# Editing a nanobody against the cell division protein BolA

## The starting design

The starting design is a nanobody (VHH) modelled with all three CDR loops against BolA, a cell division protein from Pseudomonadota. The structures and the effects on binding described here come from a prediction model, so they are plausible estimates and not measurements.

Target sequence: MSVQSTIENKLNEALKPAFLEVVNESHQHAGHAHGSTDSHFKAVIVSSAFDGVGMVARHQHVYKILAEMMNNPIHALVLKTYTAEEWQKQQG

Starting design: QVQLVESGGGLVQAGGSLRLSCAASGRTFSIYFMGWFRQAPGKEREFVAVVLWDTDDTDYAHSVKGRFTISRDNAKNTVYLQMNSLKPEDTAVYYCAVAILTFFEMLYKYWGQGTQVTVSS

The predicted pose of the binder on its target:
Amino acid sequence: MSVQSTIENKLNEALKPAFLEVVNESHQHAGHAHGSTDSHFKAVIVSSAFDGVGMVARHQHVYKILAEMMNNPIHALVLKTYTAEEWQKQQG
Amino acid sequence: QVQLVESGGGLVQAGGSLRLSCAASGRTFSIYFMGWFRQAPGKEREFVAVVLWDTDDTDYAHSVKGRFTISRDNAKNTVYLQMNSLKPEDTAVYYCAVAILTFFEMLYKYWGQGTQVTVSS
């Protein structure tokens, strides 16, 4: 199973998102000291698990879900977290 | 090691405005969130506002939303809190705080000494 698919599976199980996009951005860092395959990711997560939850707590929660993958192999992770209401407003 | 220095506190009448500043120095490349908490006498420290360092995404406590605005100057490693329409219940010591990601655990690790804001009726 790929690193990206493993991230998707963990987030789907823990947060049951209405929308999930995981992007492998490692190619933008190839040729740097820590730029390698499957090292840099971006995730956009829309979930009701974030209802009433502040941004810092949402990020803490995601890092806990992915804790065992951080630095093995994920070096960097950029997060965008939304409730369904927030997501609808951004698209409107 | 990140050091935080707050400034801009003071005494203001209700309805007035103040702008707080917090300058970060040291290992500032590790900043993940930077923001403000406050603590009134006899109360627990509470969240006020935060900015996500990489994306400029912001969040606010419900009690200050629409009145307070957090912004940042990355060149100076500084955040600002513009506080408008101040109320006596905004009276508190305001603390600047930085969250870092250490060993893939995110924690508010660095805190300023605080700056007093007093809003008189």
């Amino acid at each position: 199973m790929s690193v990206q698919s493993t991230i998707e599976n963990k987030l789907n199980e823990a947060l049951k998102p209405a929308f999930l996009e995981v992007v492998n951005e490692s190619h933008q860092h190839a040729g740097h000291a820590h730029g390698s395959t499957d090292s840099h990711f971006k995730a956009v997560i829309v979930s009701s698990a974030f209802d009433g939850v502040g941004m810092v707590a949402r990020h803490q929660h995601v890092y806990k879900i992915l804790a065992e993958m951080m630095n093995n192999p994920i070096h960097a992770l950029v997060l965008k977290t939304y409730t369904a209401e927030e997501w609808q407003k951004q698209q409107g | 090691q990140v050091q935080l220095v707050e400034s801009g506190g003071g005494l203001v009448q209700a309805g007035g405005s103040l702008r707080l500043s917090c300058a970060a120095s040291g290992r500032t490349f590790s900043i993940y969130f930077m923001g403000w908490f406050r603590q009134a006498p006899g109360k627990e420290r509470e969240f006020v506002a935060v900015v996500l360092w990489d994306t400029d995404d912001t969040d606010y406590a419900h009690s200050v939303k629409g009145r307070f605005t957090i912004s940042r100057d990355n060149a100076k490693n500084t955040v600002y809190l513009q506080m408008n329409s101040l109320k006596p219940e905004d009276t508190a010591v305001y603390y600047c705080a930085v969250a870092i990601l250490t060993f893939f655990e995110m924690l508010y690790k660095y805190w300023g000494q605080g700056t007093q804001v007093t809003v008189s009726s």

Residues are numbered sequentially along each chain, without an antibody numbering scheme.

The nanobody sits mainly on a helix of BolA that presents Met55, Val56, His59, Gln60 and Tyr63. From CDR1, Tyr32 lies against the target's His59 and Tyr63 and hydrogen-bonds to both, while Phe33 covers the target's Met55, Val56 and His59. In CDR2, Val50 meets the target's Val56 and Leu52 meets its His59. The binder's Asp59 rests on the target's Met55 and hydrogen-bonds to its backbone, and the binder's Asp57 forms a salt bridge with Lys80 on a target strand.

From CDR3, Leu101 contacts the target's Tyr63 and Tyr108 contacts its Val56. The binder's Met106 spans the target's His59, Gln60 and Tyr63, with a backbone hydrogen bond to Gln60.

Each mutant below carries edits to the nanobody and is made from, and compared with, the running best.

## Aspartate 54 to isoleucine

Changing aspartate 54 to isoleucine in CDR2 is expected to help. The aspartate has no stable contact with BolA, whereas the isoleucine just reaches Val78 on a target strand. A nonpolar side chain probably suits this neighbour better than a carboxylate, although the contact is light. This mutant becomes the running best.

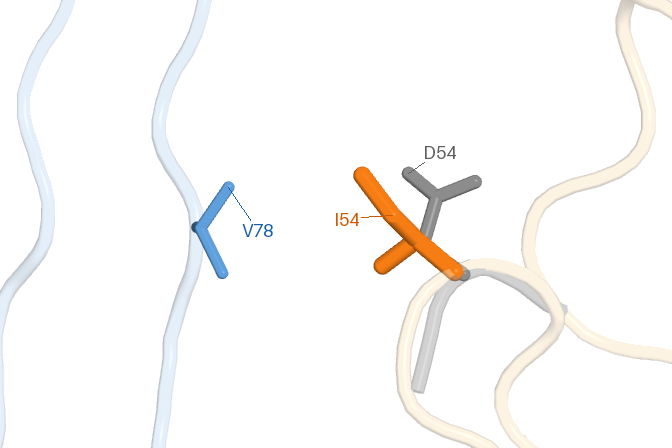
Aspartate 54 to isoleucine beside the target's Val78, with the old side chain in gray, the new one in orange and target residues in blue. Throughout, dashed lines are the polar contacts of just the one model drawn; the discussion ignores those that don't recur across predictions.

## Valine 50 to leucine, aspartate 57 to isoleucine and leucine 101 to histidine

Together, valine 50 to leucine, aspartate 57 to isoleucine and leucine 101 to histidine are far inferior by the score. In the running best, Val50 contacts the target's Val56, Asp57 contacts its Met55 and pairs with its Lys80, and Leu101 lies on its Tyr63. The model cannot place the mutant reliably. The edits enlarge one nonpolar residue, remove a charge and make another residue polar, and their effects cannot be separated.

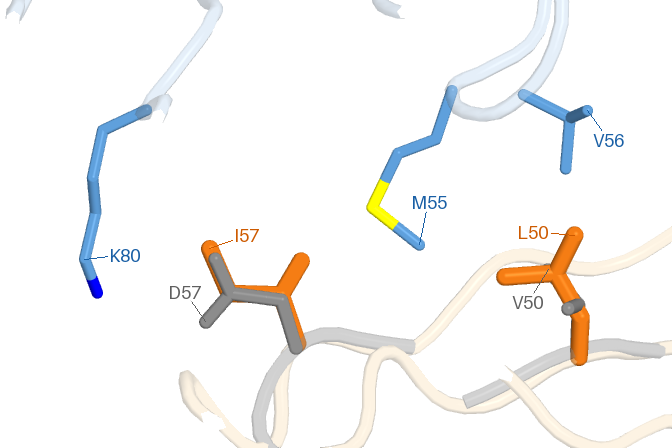
Aspartate 57 to isoleucine and valine 50 to leucine, overlaid on the earlier pose with the target's Met55, Val56 and Lys80.

## Phenylalanine 33 to tryptophan

With phenylalanine 33 changed to tryptophan, the nanobody is much less likely to bind, by the model. This CDR1 ring normally covers the target's Met55, Val56 and His59, and the mutant has no dependable docked position. Tryptophan is still aromatic, so the likely problem is fit: its larger double ring may not be accommodated here.

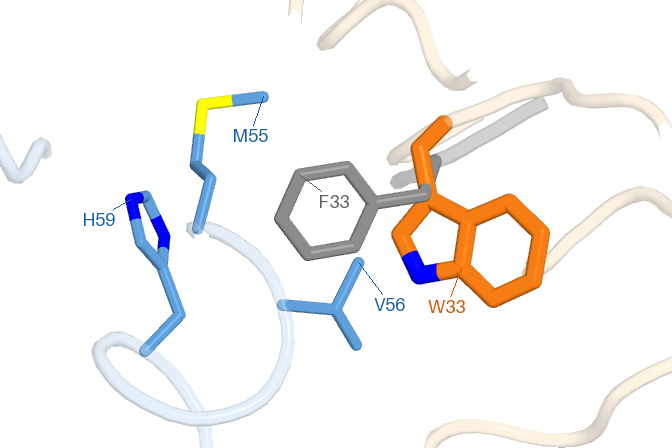
Phenylalanine 33 to tryptophan, superimposed on the earlier pose with the target's Met55, Val56 and His59.

## Valine 50 to glutamine

Valine 50 to glutamine is predicted to be very harmful. The CDR2 valine makes a compact hydrophobic contact with the target's Val56, and with glutamine no convincing complex emerges. The new side chain is longer and ends in an amide, to which a valine side chain can offer no hydrogen bond. Either size or polarity could be responsible.

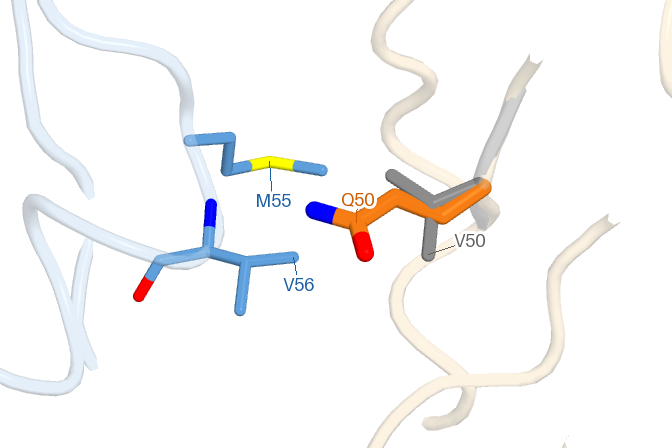
Valine 50 to glutamine, shown on the earlier pose near the target's Met55 and Val56.

## Tyrosine 108 to threonine

Replacing tyrosine 108 with threonine in CDR3 is expected to hurt badly. The tyrosine rests against the target's Val56, while the mutant's placement is uncertain. Threonine keeps a hydroxyl but lacks the ring, and is probably too short to cover the valine.

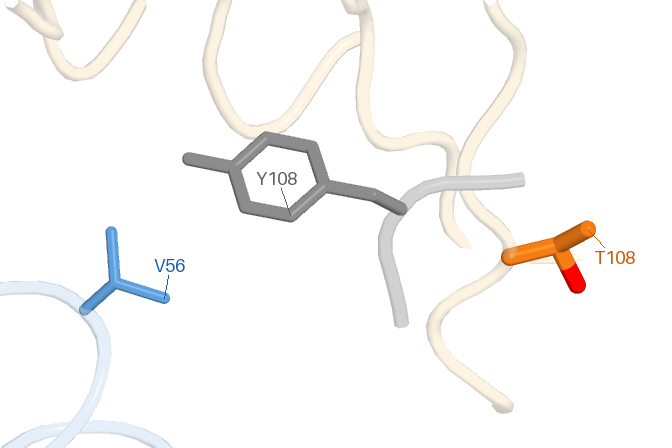
Tyrosine 108 to threonine, overlaid on the earlier pose with the target's Val56.

## Aspartate 57 to tyrosine

The mutant with aspartate 57 changed to tyrosine is far inferior by the score. The CDR2 aspartate lies against the target's Met55 and forms the salt bridge with its Lys80, and the model loses confidence in the complex once it is replaced. Tyrosine cannot supply a negative charge to the lysine, and its bulk may add to the problem.

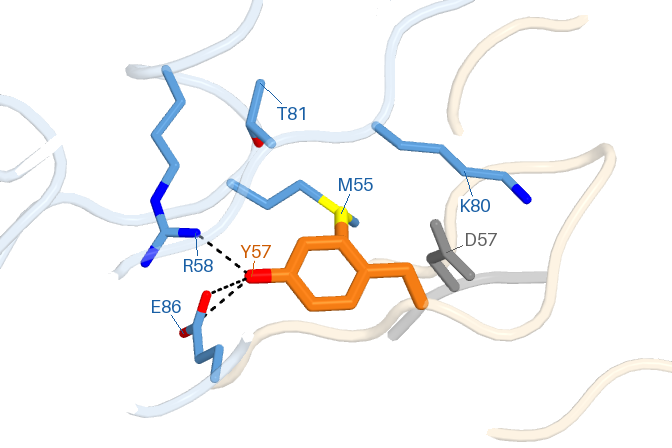
Aspartate 57 to tyrosine among the target's Met55, Arg58, Lys80, Thr81 and Glu86.

## Phenylalanine 104 to glycine

Phenylalanine 104 to glycine makes the nanobody more likely to bind, by the model. The CDR3 ring lies on the target's Ala67, whereas the glycine only grazes its Tyr63, Lys64 and Met70. Giving up a hydrophobic contact does not obviously explain a gain, though glycine may let the loop settle with less strain. The edit is carried forward alongside Ile54.

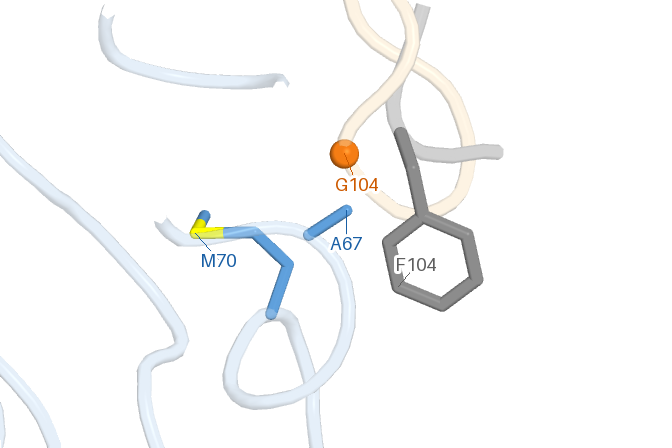
Phenylalanine 104 to glycine near the target's Ala67 and Met70.

## Aspartate 57 to leucine

Changing aspartate 57 to leucine is predicted to do substantial harm. In place of the contact with the target's Met55 and the salt bridge to its Lys80, there is no trustworthy pose. Leucine is much closer to aspartate in shape than tyrosine is, and could in principle suit a methionine neighbour. The poor result with both points to the lost charge as the common cause.

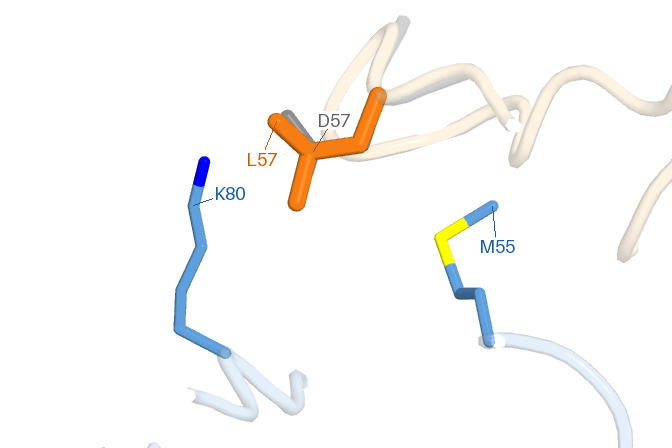
Aspartate 57 to leucine, placed on the earlier pose with the target's Met55 and Lys80.

## Phenylalanine 29 to serine

Phenylalanine 29 to serine is predicted to be harmless, with no clear benefit. Neither side chain at this CDR1 position keeps up a contact with BolA, which probably explains why so large a change in size and polarity matters so little. The running best retains Phe29.

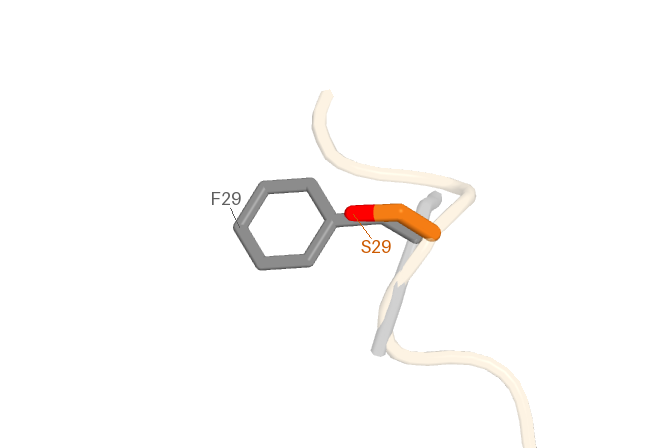
Phenylalanine 29 to serine, with no target residue near enough to be drawn.

## Phenylalanine 33 to proline, threonine 55 to alanine and tyrosine 108 to asparagine

Combining phenylalanine 33 to proline, threonine 55 to alanine and tyrosine 108 to asparagine is expected to hurt severely. Before the edits, Phe33 covers the target's Met55, Val56 and His59, the binder's Thr55 in CDR2 contacts the target's Lys80, and Tyr108 meets its Val56. Afterwards the model finds no reliable arrangement. Losing both rings around Val56 is a plausible cause, but no edit can be singled out.

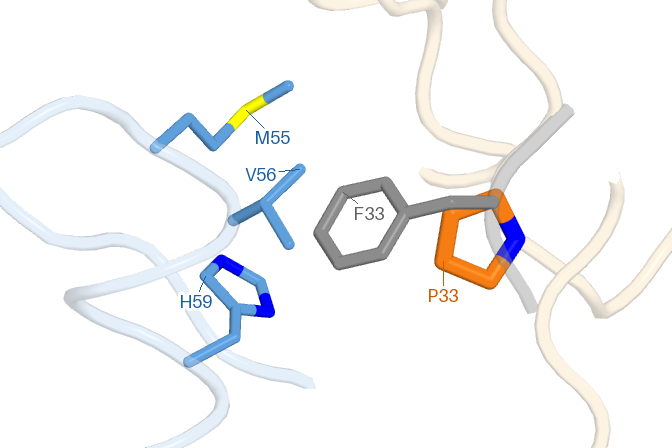
Phenylalanine 33 to proline, overlaid on the earlier pose with the target's Met55, Val56 and His59.

## Phenylalanine 103 to tyrosine

Phenylalanine 103 to tyrosine leaves the nanobody about as likely to bind, by the model. The CDR3 phenylalanine skims the target's Asn71, and the tyrosine is in similarly faint contact with its Ala67, Met70 and Asn71. The added hydroxyl seems to find no useful partner at this edge of the site, and the edit is not kept.

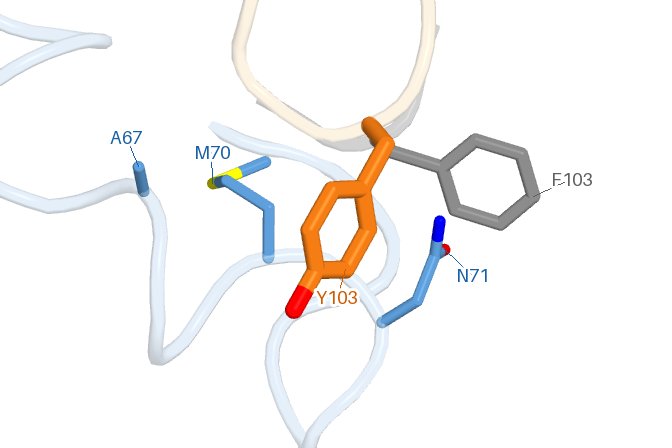
Phenylalanine 103 to tyrosine beside the target's Ala67, Met70 and Asn71.

## Leucine 52 to serine

The leucine 52 to serine mutant is inferior by the score. In the running best, this CDR2 leucine fits against the target's Met55 and His59, while serine keeps only a marginal contact with Met55. The binder's Ile54 settles onto the target's Val78 in the mutant, but this apparently does not make up for the lost nonpolar surface.

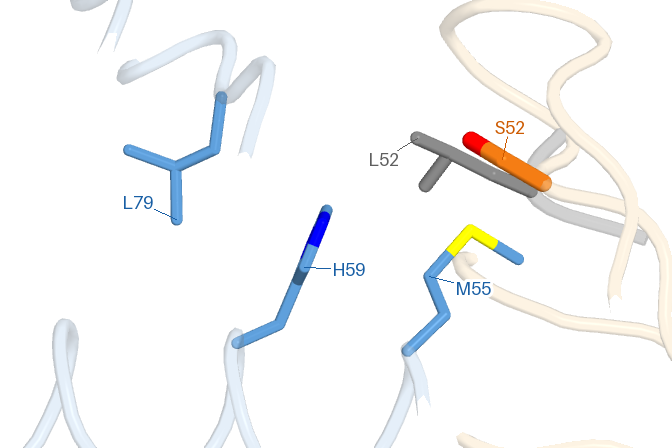
Leucine 52 to serine near the target's Met55, His59 and Leu79.

## Leucine 101 to aspartate

Leucine 101 to aspartate is predicted to be very harmful. The CDR3 leucine lies on the target's Tyr63, but the aspartate holds no lasting contact with BolA. Elsewhere, the binder's Asp57 loses the target's Met55 and Met106 loses the target's His59, although Ile54 gains contact with its Val78. A carboxylate is a poor partner for an aromatic face, and the distant changes suggest that the whole interface shifts.

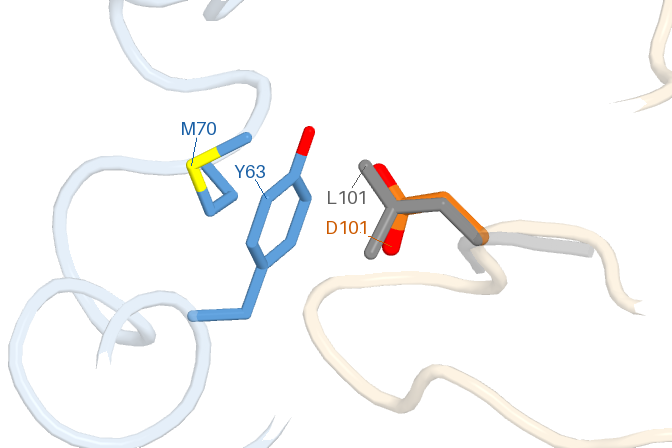
Leucine 101 to aspartate with the target's Tyr63 and Met70.

## Phenylalanine 33 to methionine

Exchanging phenylalanine 33 for methionine is expected to hurt greatly. The ring's contacts with the target's Met55, Val56 and His59 give way to a complex the model cannot define with confidence. Methionine is hydrophobic but flexible and not flat. Taken with the tryptophan result, this suggests that the site needs the particular size and shape of a phenyl ring.

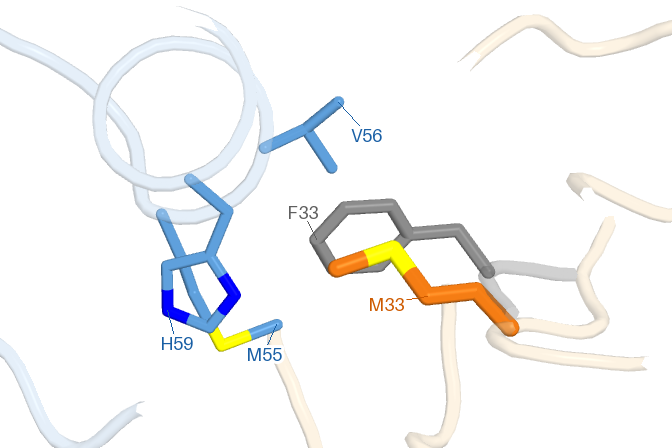
Phenylalanine 33 to methionine beside the target's Met55, Val56 and His59.

## Methionine 106 to leucine

Methionine 106 to leucine is superior by the score. Both residues at this CDR3 position lie against the target's His59, Gln60 and Tyr63 and make the backbone hydrogen bond to Gln60, so the contacts alone do not explain the difference. The branched, less flexible leucine may fill the same space more snugly. It joins Ile54 and Gly104 in the running best.

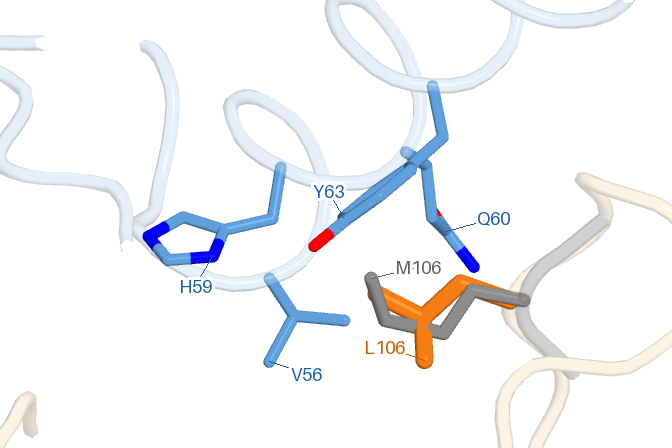
Methionine 106 to leucine against the target's Val56, His59, Gln60 and Tyr63.

## Phenylalanine 33 to threonine, threonine 58 to proline and leucine 106 to lysine

With phenylalanine 33 to threonine, threonine 58 to proline and leucine 106 to lysine, the nanobody is far less likely to bind, by the model. Phe33 and Leu106 together cover the target helix from Met55 to Tyr63, while Thr58 in CDR2 only brushes the target's Met55. No credible pose remains. The lost ring, a constrained backbone and a charge in a closely packed position could each contribute.

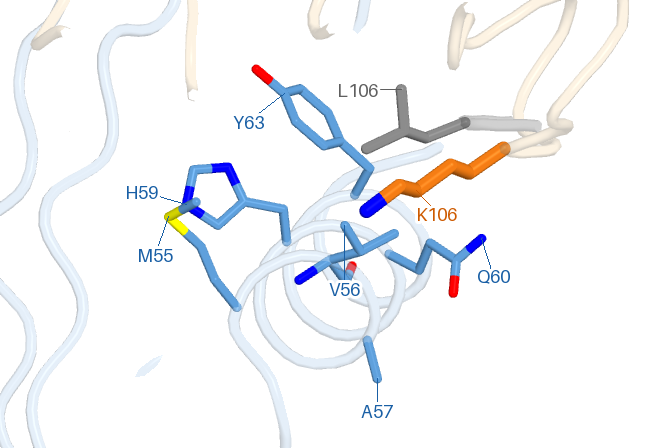
Leucine 106 to lysine, superimposed on the earlier pose with the target's Met55, Val56, Ala57, His59, Gln60 and Tyr63.

## Phenylalanine 103 to glycine, glutamate 105 to asparagine and tyrosine 108 to phenylalanine

The CDR3 edits phenylalanine 103 to glycine, glutamate 105 to asparagine and tyrosine 108 to phenylalanine are together expected to help. Phe103 and Glu105 have no persistent target contact in the running best. Their replacements come just within reach, Gly103 of the target's Met70 and Asn71, and Asn105 of its Lys64. Phe108 keeps the contact with the target's Val56, which suggests that the tyrosine hydroxyl is dispensable. The gain cannot be assigned to any one edit, and all three are carried forward.

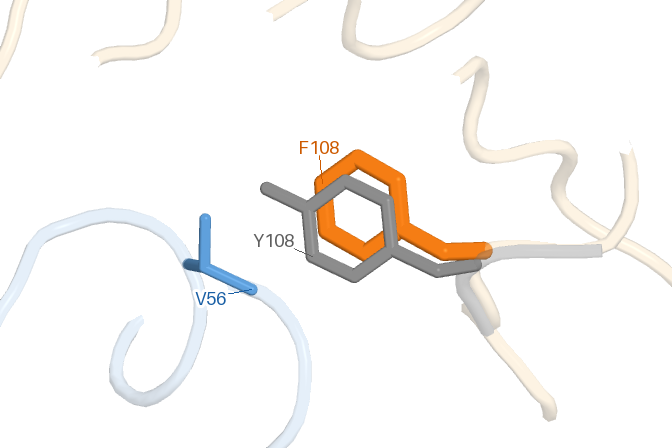
Tyrosine 108 to phenylalanine next to the target's Val56.

## Aspartate 59 to arginine

Aspartate 59 to arginine is predicted to be strongly harmful. The CDR2 aspartate rests on the target's Met55 and hydrogen-bonds to its backbone, whereas the mutant cannot be positioned with any certainty. A short carboxylate is well suited to accepting a hydrogen bond from a backbone amide near the start of a helix. Arginine is a long, positive donor and probably cannot take over that role.

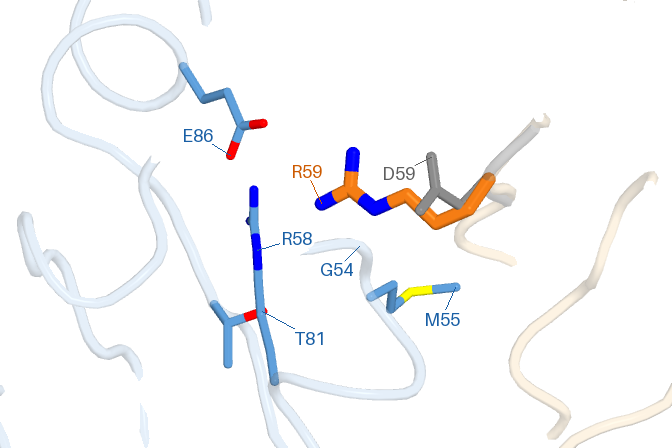
Aspartate 59 to arginine, overlaid on the earlier pose with the target's Gly54, Met55, Arg58, Thr81 and Glu86.

## Phenylalanine 108 to glycine

By the score, phenylalanine 108 to glycine is far inferior. The ring's contact with the target's Val56 disappears and glycine makes no steady replacement. Hydrogen bonds from the binder's Tyr32 to the target's Tyr63 and from Leu106 to the target's Gln60 are lost as well. The ring therefore seems both to cover the valine and to hold neighbouring contacts in place, in line with the threonine result at this position.

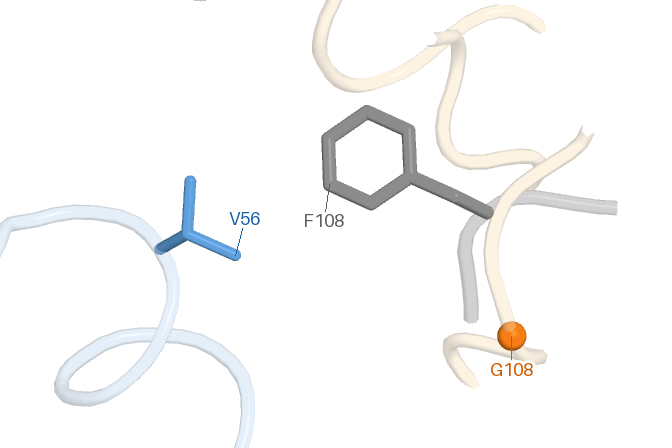
Phenylalanine 108 to glycine beside the target's Val56.

## The final design

The best design overall carries aspartate 54 to isoleucine, phenylalanine 103 to glycine, phenylalanine 104 to glycine, glutamate 105 to asparagine, methionine 106 to leucine and tyrosine 108 to phenylalanine. It is far superior to the starting design by the score, and its interface is predicted with confidence.

Final design: QVQLVESGGGLVQAGGSLRLSCAASGRTFSIYFMGWFRQAPGKEREFVAVVLWITDDTDYAHSVKGRFTISRDNAKNTVYLQMNSLKPEDTAVYYCAVAILTGGNLLFKYWGQGTQVTVSS

The original hydrogen bonds and salt bridge all persist. The binder's Ile54 now sits against the target's Val78, and its Thr55 and Asp57 both lie against the target's Lys80.

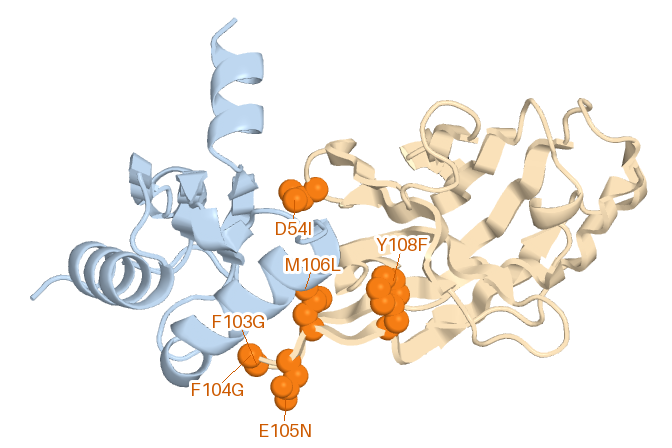
The whole final complex, with BolA in pale blue, the nanobody in pale orange and side chains that differ from the start as orange spheres.

## What BolA wants from a binder

The predictions favor close nonpolar coverage of the target helix from Met55 to Tyr63. Around the target's Met55, Val56 and His59, that means phenylalanine at binder position 33, a compact valine at 50, leucine at 52 and an aromatic ring at 108. Toward the target's Gln60 and Tyr63, it means leucines at 101 and 106. The binder's Tyr32 hydrogen-bonds to the target's His59 and Tyr63 in both the starting and final designs, although no edit tests it.

The model also favors two aspartates in CDR2, at position 57 for the target's Lys80 and at position 59 for the backbone of its Met55. The margins appear more adaptable: isoleucine at 54 suits the target's Val78, glycine is preferred to phenylalanine at 104, and position 103 accepts varied residues.

The changes to avoid, by these predictions, are replacing the phenyl ring at 33, removing the ring at 108, putting polar or charged side chains at 50, 52 or 101, and giving up either of those two aspartates.